# Mutating a minibinder against a GNAT acetyltransferase

The target is a GNAT superfamily N-acetyltransferase from Pseudonocardiaceae, possibly one domain of it: MSTVTVRRATAASADVVADMWVRAAAALARAGLDQWQYPVKLHNIHAAIAAGTCWLASDSFGAIVGTITLDQDADPEMWPPEDRPADAFYLHRMITEPAAKGVELGSALIDWSARRAVEAGRKWIRLDAWRSNPGLWKYYADRGFELVRVVPHPSGSGACFQRDATIQLGHGPTVRTAA

The starting binder has 77 residues: DDDSPNDYFKYKYDPKTGEIIYILKFKGEPINGISHIDDPEADEKFLEYLKKYYGMSDKKVEKVKKAIEKAREEIKQ

This is the structural model for those sequences.
Amino acid sequence: MSTVTVRRATAASADVVADMWVRAAAALARAGLDQWQYPVKLHNIHAAIAAGTCWLASDSFGAIVGTITLDQDADPEMWPPEDRPADAFYLHRMITEPAAKGVELGSALIDWSARRAVEAGRKWIRLDAWRSNPGLWKYYADRGFELVRVVPHPSGSGACFQRDATIQLGHGPTVRTAA
Amino acid sequence: DDDSPNDYFKYKYDPKTGEIIYILKFKGEPINGISHIDDPEADEKFLEYLKKYYGMSDKKVEKVKKAIEKAREEIKQ
């Protein structure tokens, strides 16, 4: 129904991405979760922008509605060599604005990530979910991810999920990549 | 009532891509937009969004429109 455009974030967008993360962390705290309860790691955001792996989502009105980072950076503590970490793209810091709630933007961004993985010849899309956030585990399981393992990662994440990159759920807005 | 003391309008411009990021706050709500130096007509869609989705009054929308016009003037010189 509605169309969302994704485009690579630039240095001009860095503060917007950081603020989305800070607000998402605040919402997790209000929900009683310990996820992301540390200062925003601006260096990681700037590095993802510089690498071209950080993306912004905007709607047809030009409102920024979300962000996602999609890269090939497999944490070796979560994805050892027997997982063939090069066979996947990895999703990080997927955040949707409250105004996009109820339209399945997250599911549509996951499908978009999977299409990019297929285009790059990758078999999987992967992510690590916060260990003490069972709603997040259910969220990804409901969207076709399988739990591969749980590792005692010092960050607090470590629920390792993957989905066959050929899966497309087809929920939510149409997502296109900006030219 | 549309004028909260913590409201603001800021922008960032990327000369490499021509992208303009609008960074505003309205009644405690952060609202971010993306436009382009070569497509000022896209700003009308964003102003429509502010009115329709956030219920921003015509008076406040006009203030944002003038701030966008000023931002575009500052970018060009």

The site includes the target's strand residue Arg7, a helical face bearing Ala12, Ser13, Val16 and Arg23, and loop residues Thr10, Phe61 to Ile64, and Ala99. The binder meets it with three strands and its first helix.

All structures and binding effects here are computed, not measured, and may be mistaken. Each round mutates the parent sequence, the best design so far.

## Round 1: K12A, E19Q, I34K

Q: What do K12A, E19Q and I34K, one per strand, do?

A: Predicted affinity decreases sharply, and no reliable pose emerges. In the parent, Lys12 touches target Ala12, Glu19 forms a salt bridge with target Arg7, and Ile34 packs against target Arg7, Gly62 and Ile64. Removing a negative charge and adding a positive one near that arginine may both hurt.

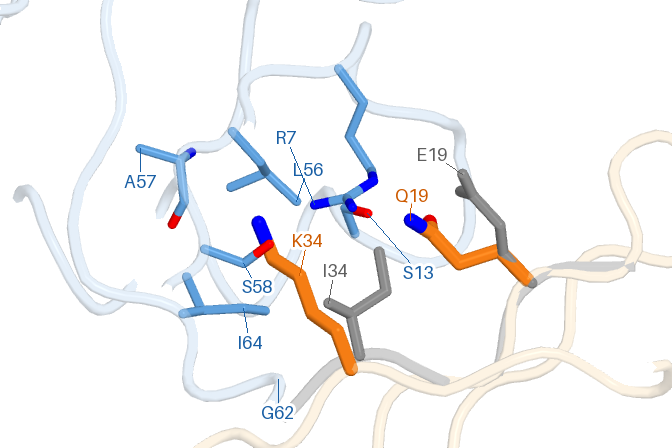
I34K and E19Q overlaid on the parent pose near target Arg7 and Ile64, with old side chains gray, new ones orange and target residues blue. Dashes in these pictures mark polar contacts in a single prediction; some don't hold up in repeat predictions, and the text doesn't count them.

## Round 2: E19H, F46I, Y49R

Q: How does strand mutation E19H fare with F46I and Y49R in helix 1?

A: The trio is computed to be strongly unfavorable, leaving the pose uncertain. Histidine is a poor substitute in a salt bridge to target Arg7. The helix also loses rings that probably suit nonpolar neighbors: Phe46 rests on target Ala63, and Tyr49 on target Phe61 and Ala63.

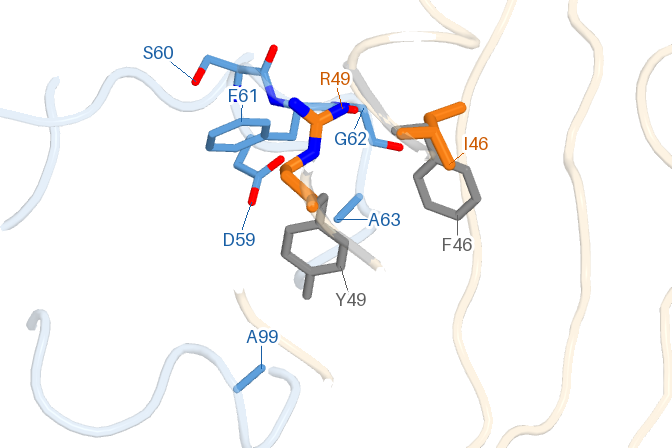
Y49R and F46I overlaid on the parent pose near target Phe61 and Ala63.

## Round 3: I23W, K45Y, E48L

Q: What follows from I23W in strand 2 plus K45Y and E48L in helix 1?

A: They are predicted to diminish binding greatly, with no dependable pose. Ile23 meets target Val16, where tryptophan may be too bulky. Lys45 and Glu48 flank target Phe61, and more hydrophobic replacements do not rescue this combination.

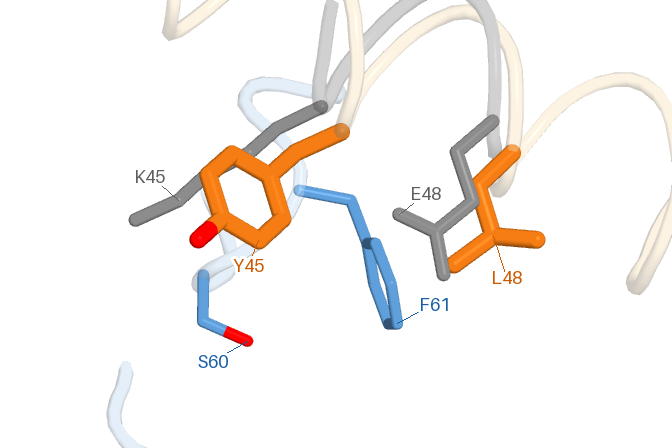
K45Y and E48L beside target Ser60 and Phe61.

## Round 4: P30E, N32V, I34Y

Q: How does strand 3 take P30E, N32V and I34Y?

A: Predicted affinity decreases steeply, and placement becomes unreliable. Pro30 lies against target Arg23, while the backbones of Asn32 and Ile34 hydrogen-bond to target Ile64 and Gly62, respectively. The new side chains may disturb this strand-like pairing.

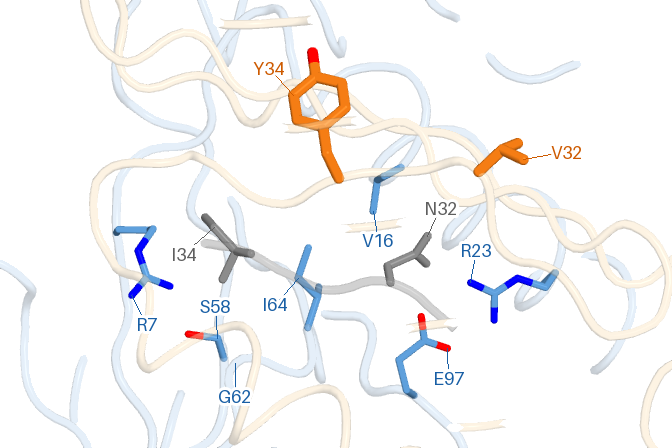
N32V and I34Y overlaid on the parent pose near target Val16, Gly62 and Ile64.

## Round 5: I34V, A67D, E69K

Q: What happens with I34V in strand 3 and A67D and E69K in helix 2?

A: The set is predicted to boost binding and becomes the parent sequence. Val34, a methylene smaller, keeps isoleucine's packing against target Arg7, Gly62 and Ile64 and its backbone hydrogen bond. Positions 67 and 69 make no lasting target contact before or after, so contacts alone do not explain the gain.

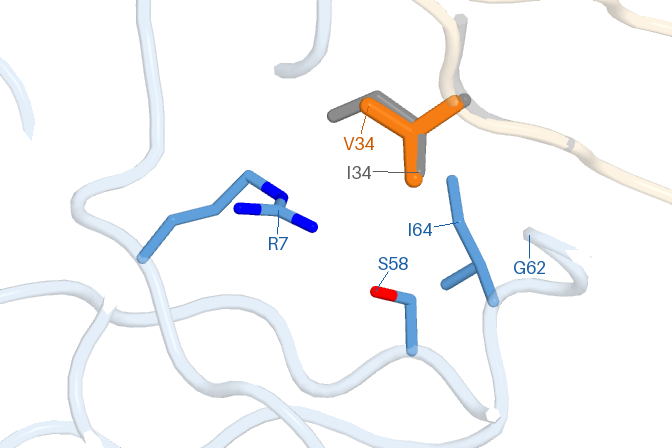
I34V among target Arg7, Gly62 and Ile64.

## Round 6: N32V

Q: What does N32V do alone?

A: It is computed to be highly unfavorable, with no trustworthy pose. Asn32 packs against target Val16 and Ile64. Valine might seem to suit those nonpolar neighbors, but its branching may crowd the backbone pairing, or asparagine's polar amide may matter.

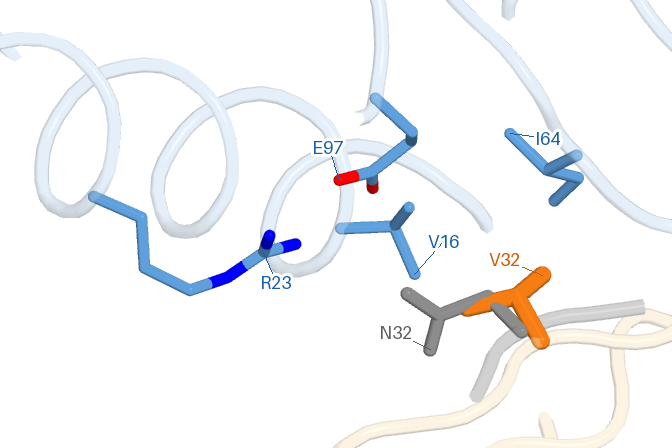
N32V overlaid on the parent pose near target Val16 and Ile64.

## Round 7: K12I, I21Y, V34Y

Q: How do the strands respond to K12I, I21Y and V34Y?

A: Predicted affinity decreases greatly, and the pose is unresolved. Lys12 touches target Ala12, while Ile21 nestles against target Ala12, Ser13 and Ile64. Val34 also meets that isoleucine, so two tyrosines may overfill the space.

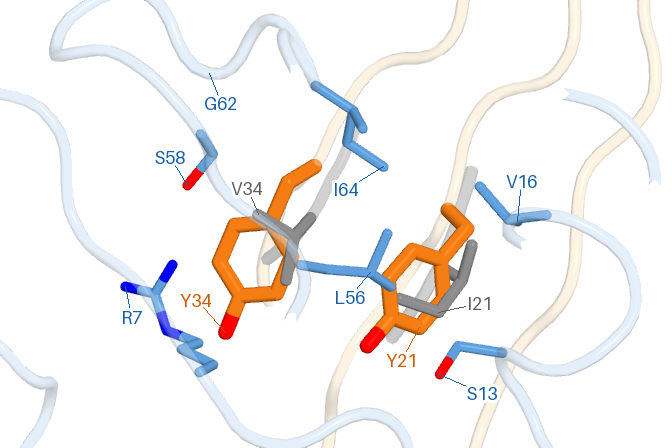
V34Y and I21Y near target Arg7, Ser13 and Ile64.

## Round 8: V34P, Y49F, Y53F

Q: What comes of V34P with helix 1 mutations Y49F and Y53F?

A: Together they are predicted to diminish binding severely, without a credible pose. Proline lacks a backbone NH and could disrupt Val34's pairing with target Gly62. The lost hydroxyls cannot be judged separately; Tyr53 has no persistent target contact in this parent.

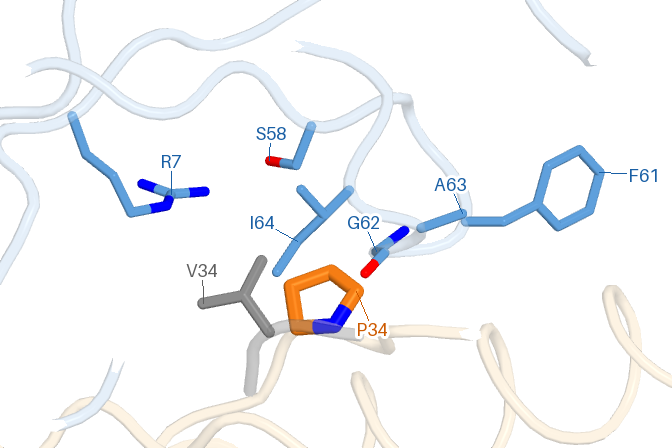
V34P overlaid on the parent pose near target Gly62 and Ile64.

## Round 9: I21T

Q: What is the effect of I21T in strand 2?

A: Predicted affinity decreases sharply, and no convincing pose remains. Threonine keeps isoleucine's branching but is smaller and polar, which suggests that the patch around target Ala12, Ser13 and Ile64 needs nonpolar filling.

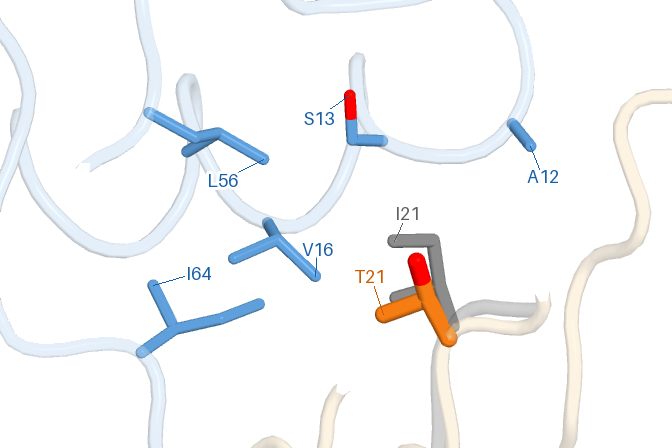
I21T overlaid on the parent pose near target Ala12, Ser13 and Ile64.

## Round 10: V34I

Q: What if V34I restores the original residue?

A: The reversal is computed to be strongly unfavorable. Ile34 retains the backbone bond to target Gly62 but stops packing against it, and Glu48 loses touch with target Phe61. Since Asp67 and Lys69 remain, valine itself matters in this parent, perhaps by seating the strand more comfortably.

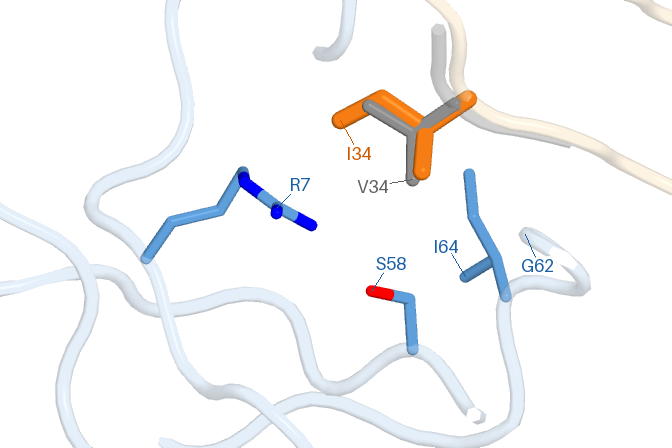
V34I beside target Arg7, Gly62 and Ile64.

## Round 11: Y53K

Q: How does Y53K in helix 1 fare?

A: Predicted affinity increases, and this becomes the parent sequence. Tyr53 touched target Ala99 in the starting design but no longer does so consistently. Lys53 packs against that alanine and hydrogen-bonds to its backbone, probably because a flexible chain lets the amine reach the carbonyl.

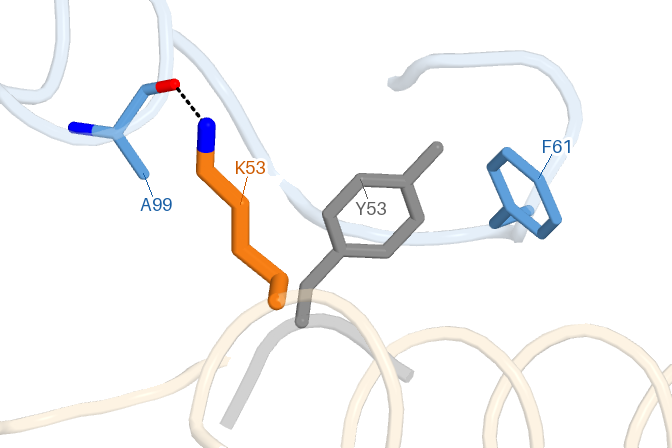
Y53K with target Phe61 and Ala99.

## Round 12: S4D, G33F, V61I

Q: What about S4D in a loop, G33F in strand 3 and V61I in helix 2?

A: They are predicted to diminish binding greatly. Positions 4 and 61 stay clear of the target. Gly33 only grazes target Gly62 to Ile64, whereas Phe33 presses against target Phe61 to Ala63. Glu19 trades its salt bridge for a hydrogen bond to target Thr10, and Phe46 loses its backbone bond to target Phe61 and its packing against target Ala63. The added ring may wedge the interface out of position.

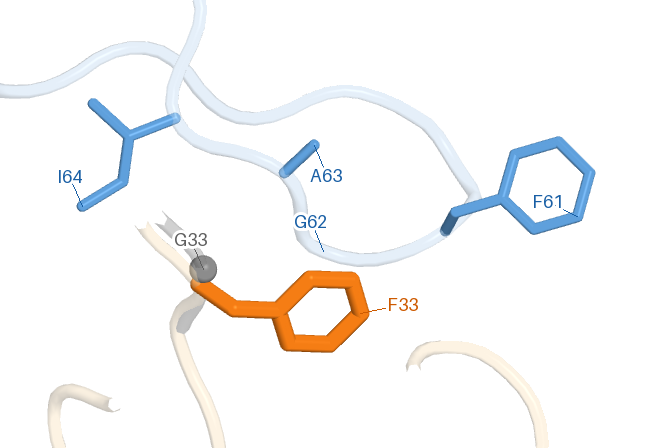
G33F beside target Phe61, Gly62, Ala63 and Ile64.

## Round 13: D14H, K45F, F46E

Q: What results from D14H in strand 1 with K45F and F46E?

A: The combination is computed to be very unfavorable, and its pose is doubtful. Asp14 contacts target Thr10, and Lys45 contacts target Phe61. Replacing Phe46 with glutamate may be especially costly, putting charge against nonpolar target Ala63.

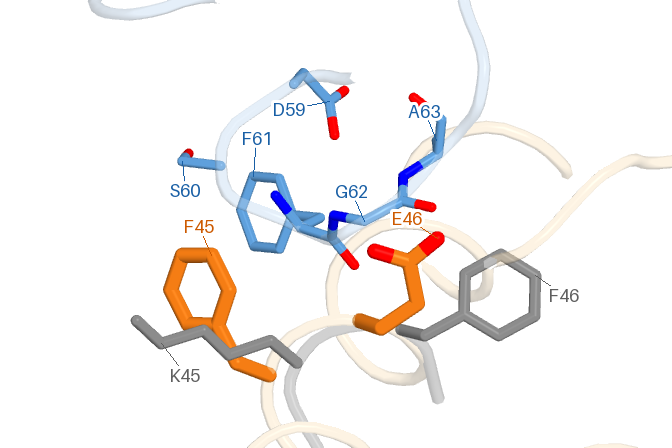
F46E and K45F overlaid on the parent pose near target Phe61 and Ala63.

## Round 14: K12Y, E19L, Y49R

Q: How do K12Y, E19L and Y49R behave together?

A: Predicted affinity decreases steeply, with no settled pose. Leucine cannot form a salt bridge with target Arg7, Tyr49's ring is gone from target Phe61, and position 12 grows bulkier beside target Ala12. Any of these could contribute.

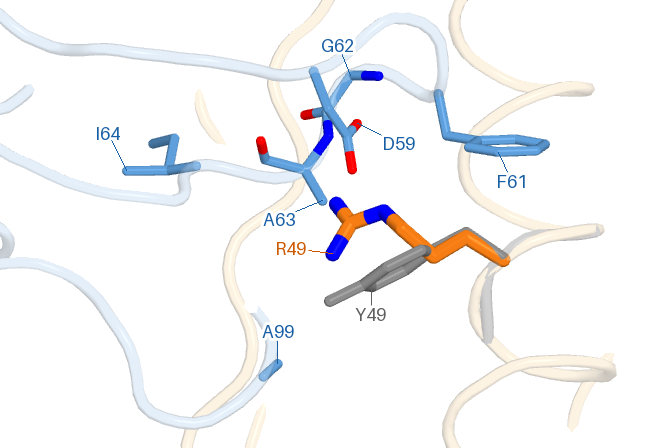
Y49R overlaid on the parent pose near target Phe61 and Ala63.

## Round 15: D14Y, P30L, K45L

Q: What do D14Y, P30L and K45L bring?

A: They are predicted to diminish binding heavily, leaving placement uncertain. The parent residues touch target Thr10, Arg23 and Phe61, respectively. Losing proline's rigidity might matter, but these contacts identify no single cause.

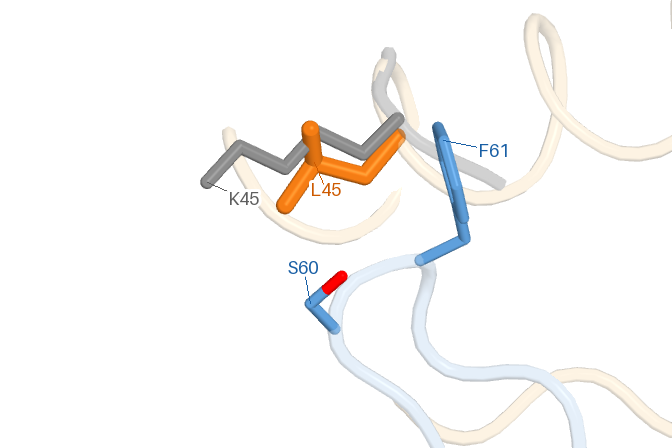
K45L overlaid on the parent pose near target Ser60 and Phe61.

## Round 16: E48K

Q: What does the charge reversal E48K do?

A: Predicted affinity is essentially unchanged, and the parent sequence stays. Glu48 leans on target Phe61, while Lys48 has no regular target contact, suggesting that this packing is dispensable.

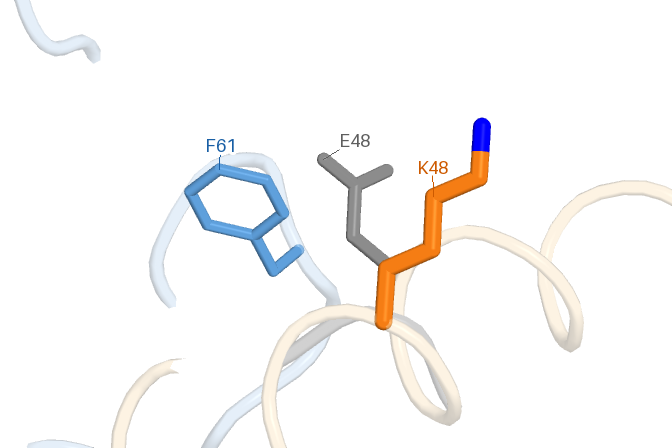
E48K beside target Phe61.

## Round 17: D14E, E19A, Y49A

Q: What is the outcome of D14E, E19A and Y49A?

A: The set is computed to be deeply unfavorable, with no secure pose. Position 14 stays acidic near target Thr10, but the alanines remove the carboxylate facing target Arg7 and the ring covering target Phe61 and Ala63, the likelier losses.

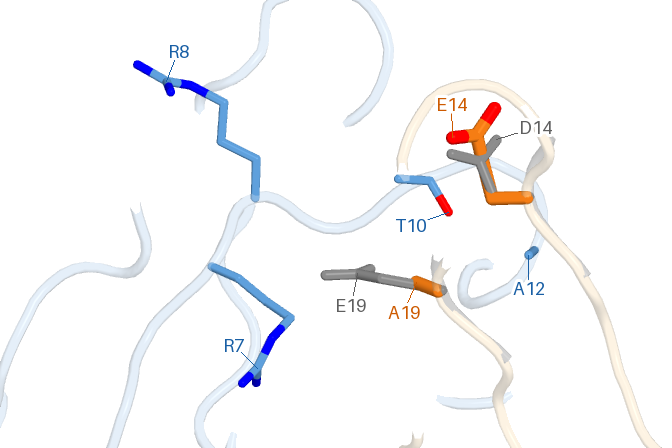
E19A and D14E overlaid on the parent pose near target Arg7 and Thr10.

## What this target wants

The best design comes from round 11 and carries I34V, A67D, E69K and Y53K: DDDSPNDYFKYKYDPKTGEIIYILKFKGEPINGVSHIDDPEADEKFLEYLKKKYGMSDKKVEKVKKDIKKAREEIKQ

Its predicted binding is far stronger than the starting design's, and its interface is modelled with confidence.

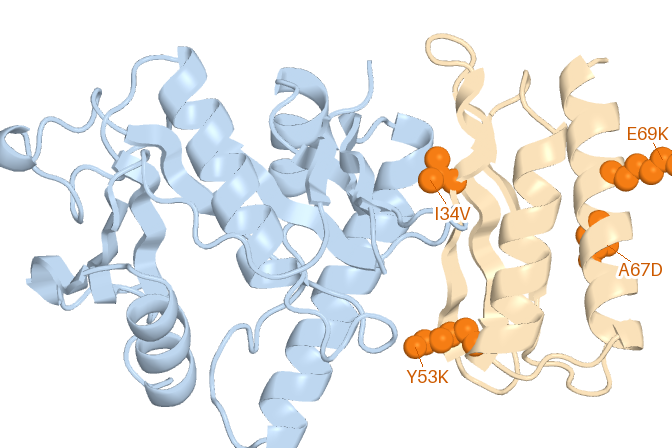
The final complex, with target pale blue, binder pale orange and side chains that differ from the start as orange spheres.

The predictions favor a binder strand paired with target Gly62 and Ile64, carrying asparagine at position 32 and compact valine at 34. They also favor nonpolar Ile21 against target Ala12 and Ser13, and flexible Lys53 reaching the backbone of target Ala99. Single mutations support each choice, while position 48 tolerates a charge reversal.

Combined mutations suggest, less firmly, keeping acidic Glu19 for target Arg7, Ile23 against target Val16, tiny Gly33, and aromatic Phe46 and Tyr49 on the target's Phe61 to Ala63 loop. The predictions argue against extra bulk at binder positions 33 and 34, valine at 32 and a small polar residue at 21.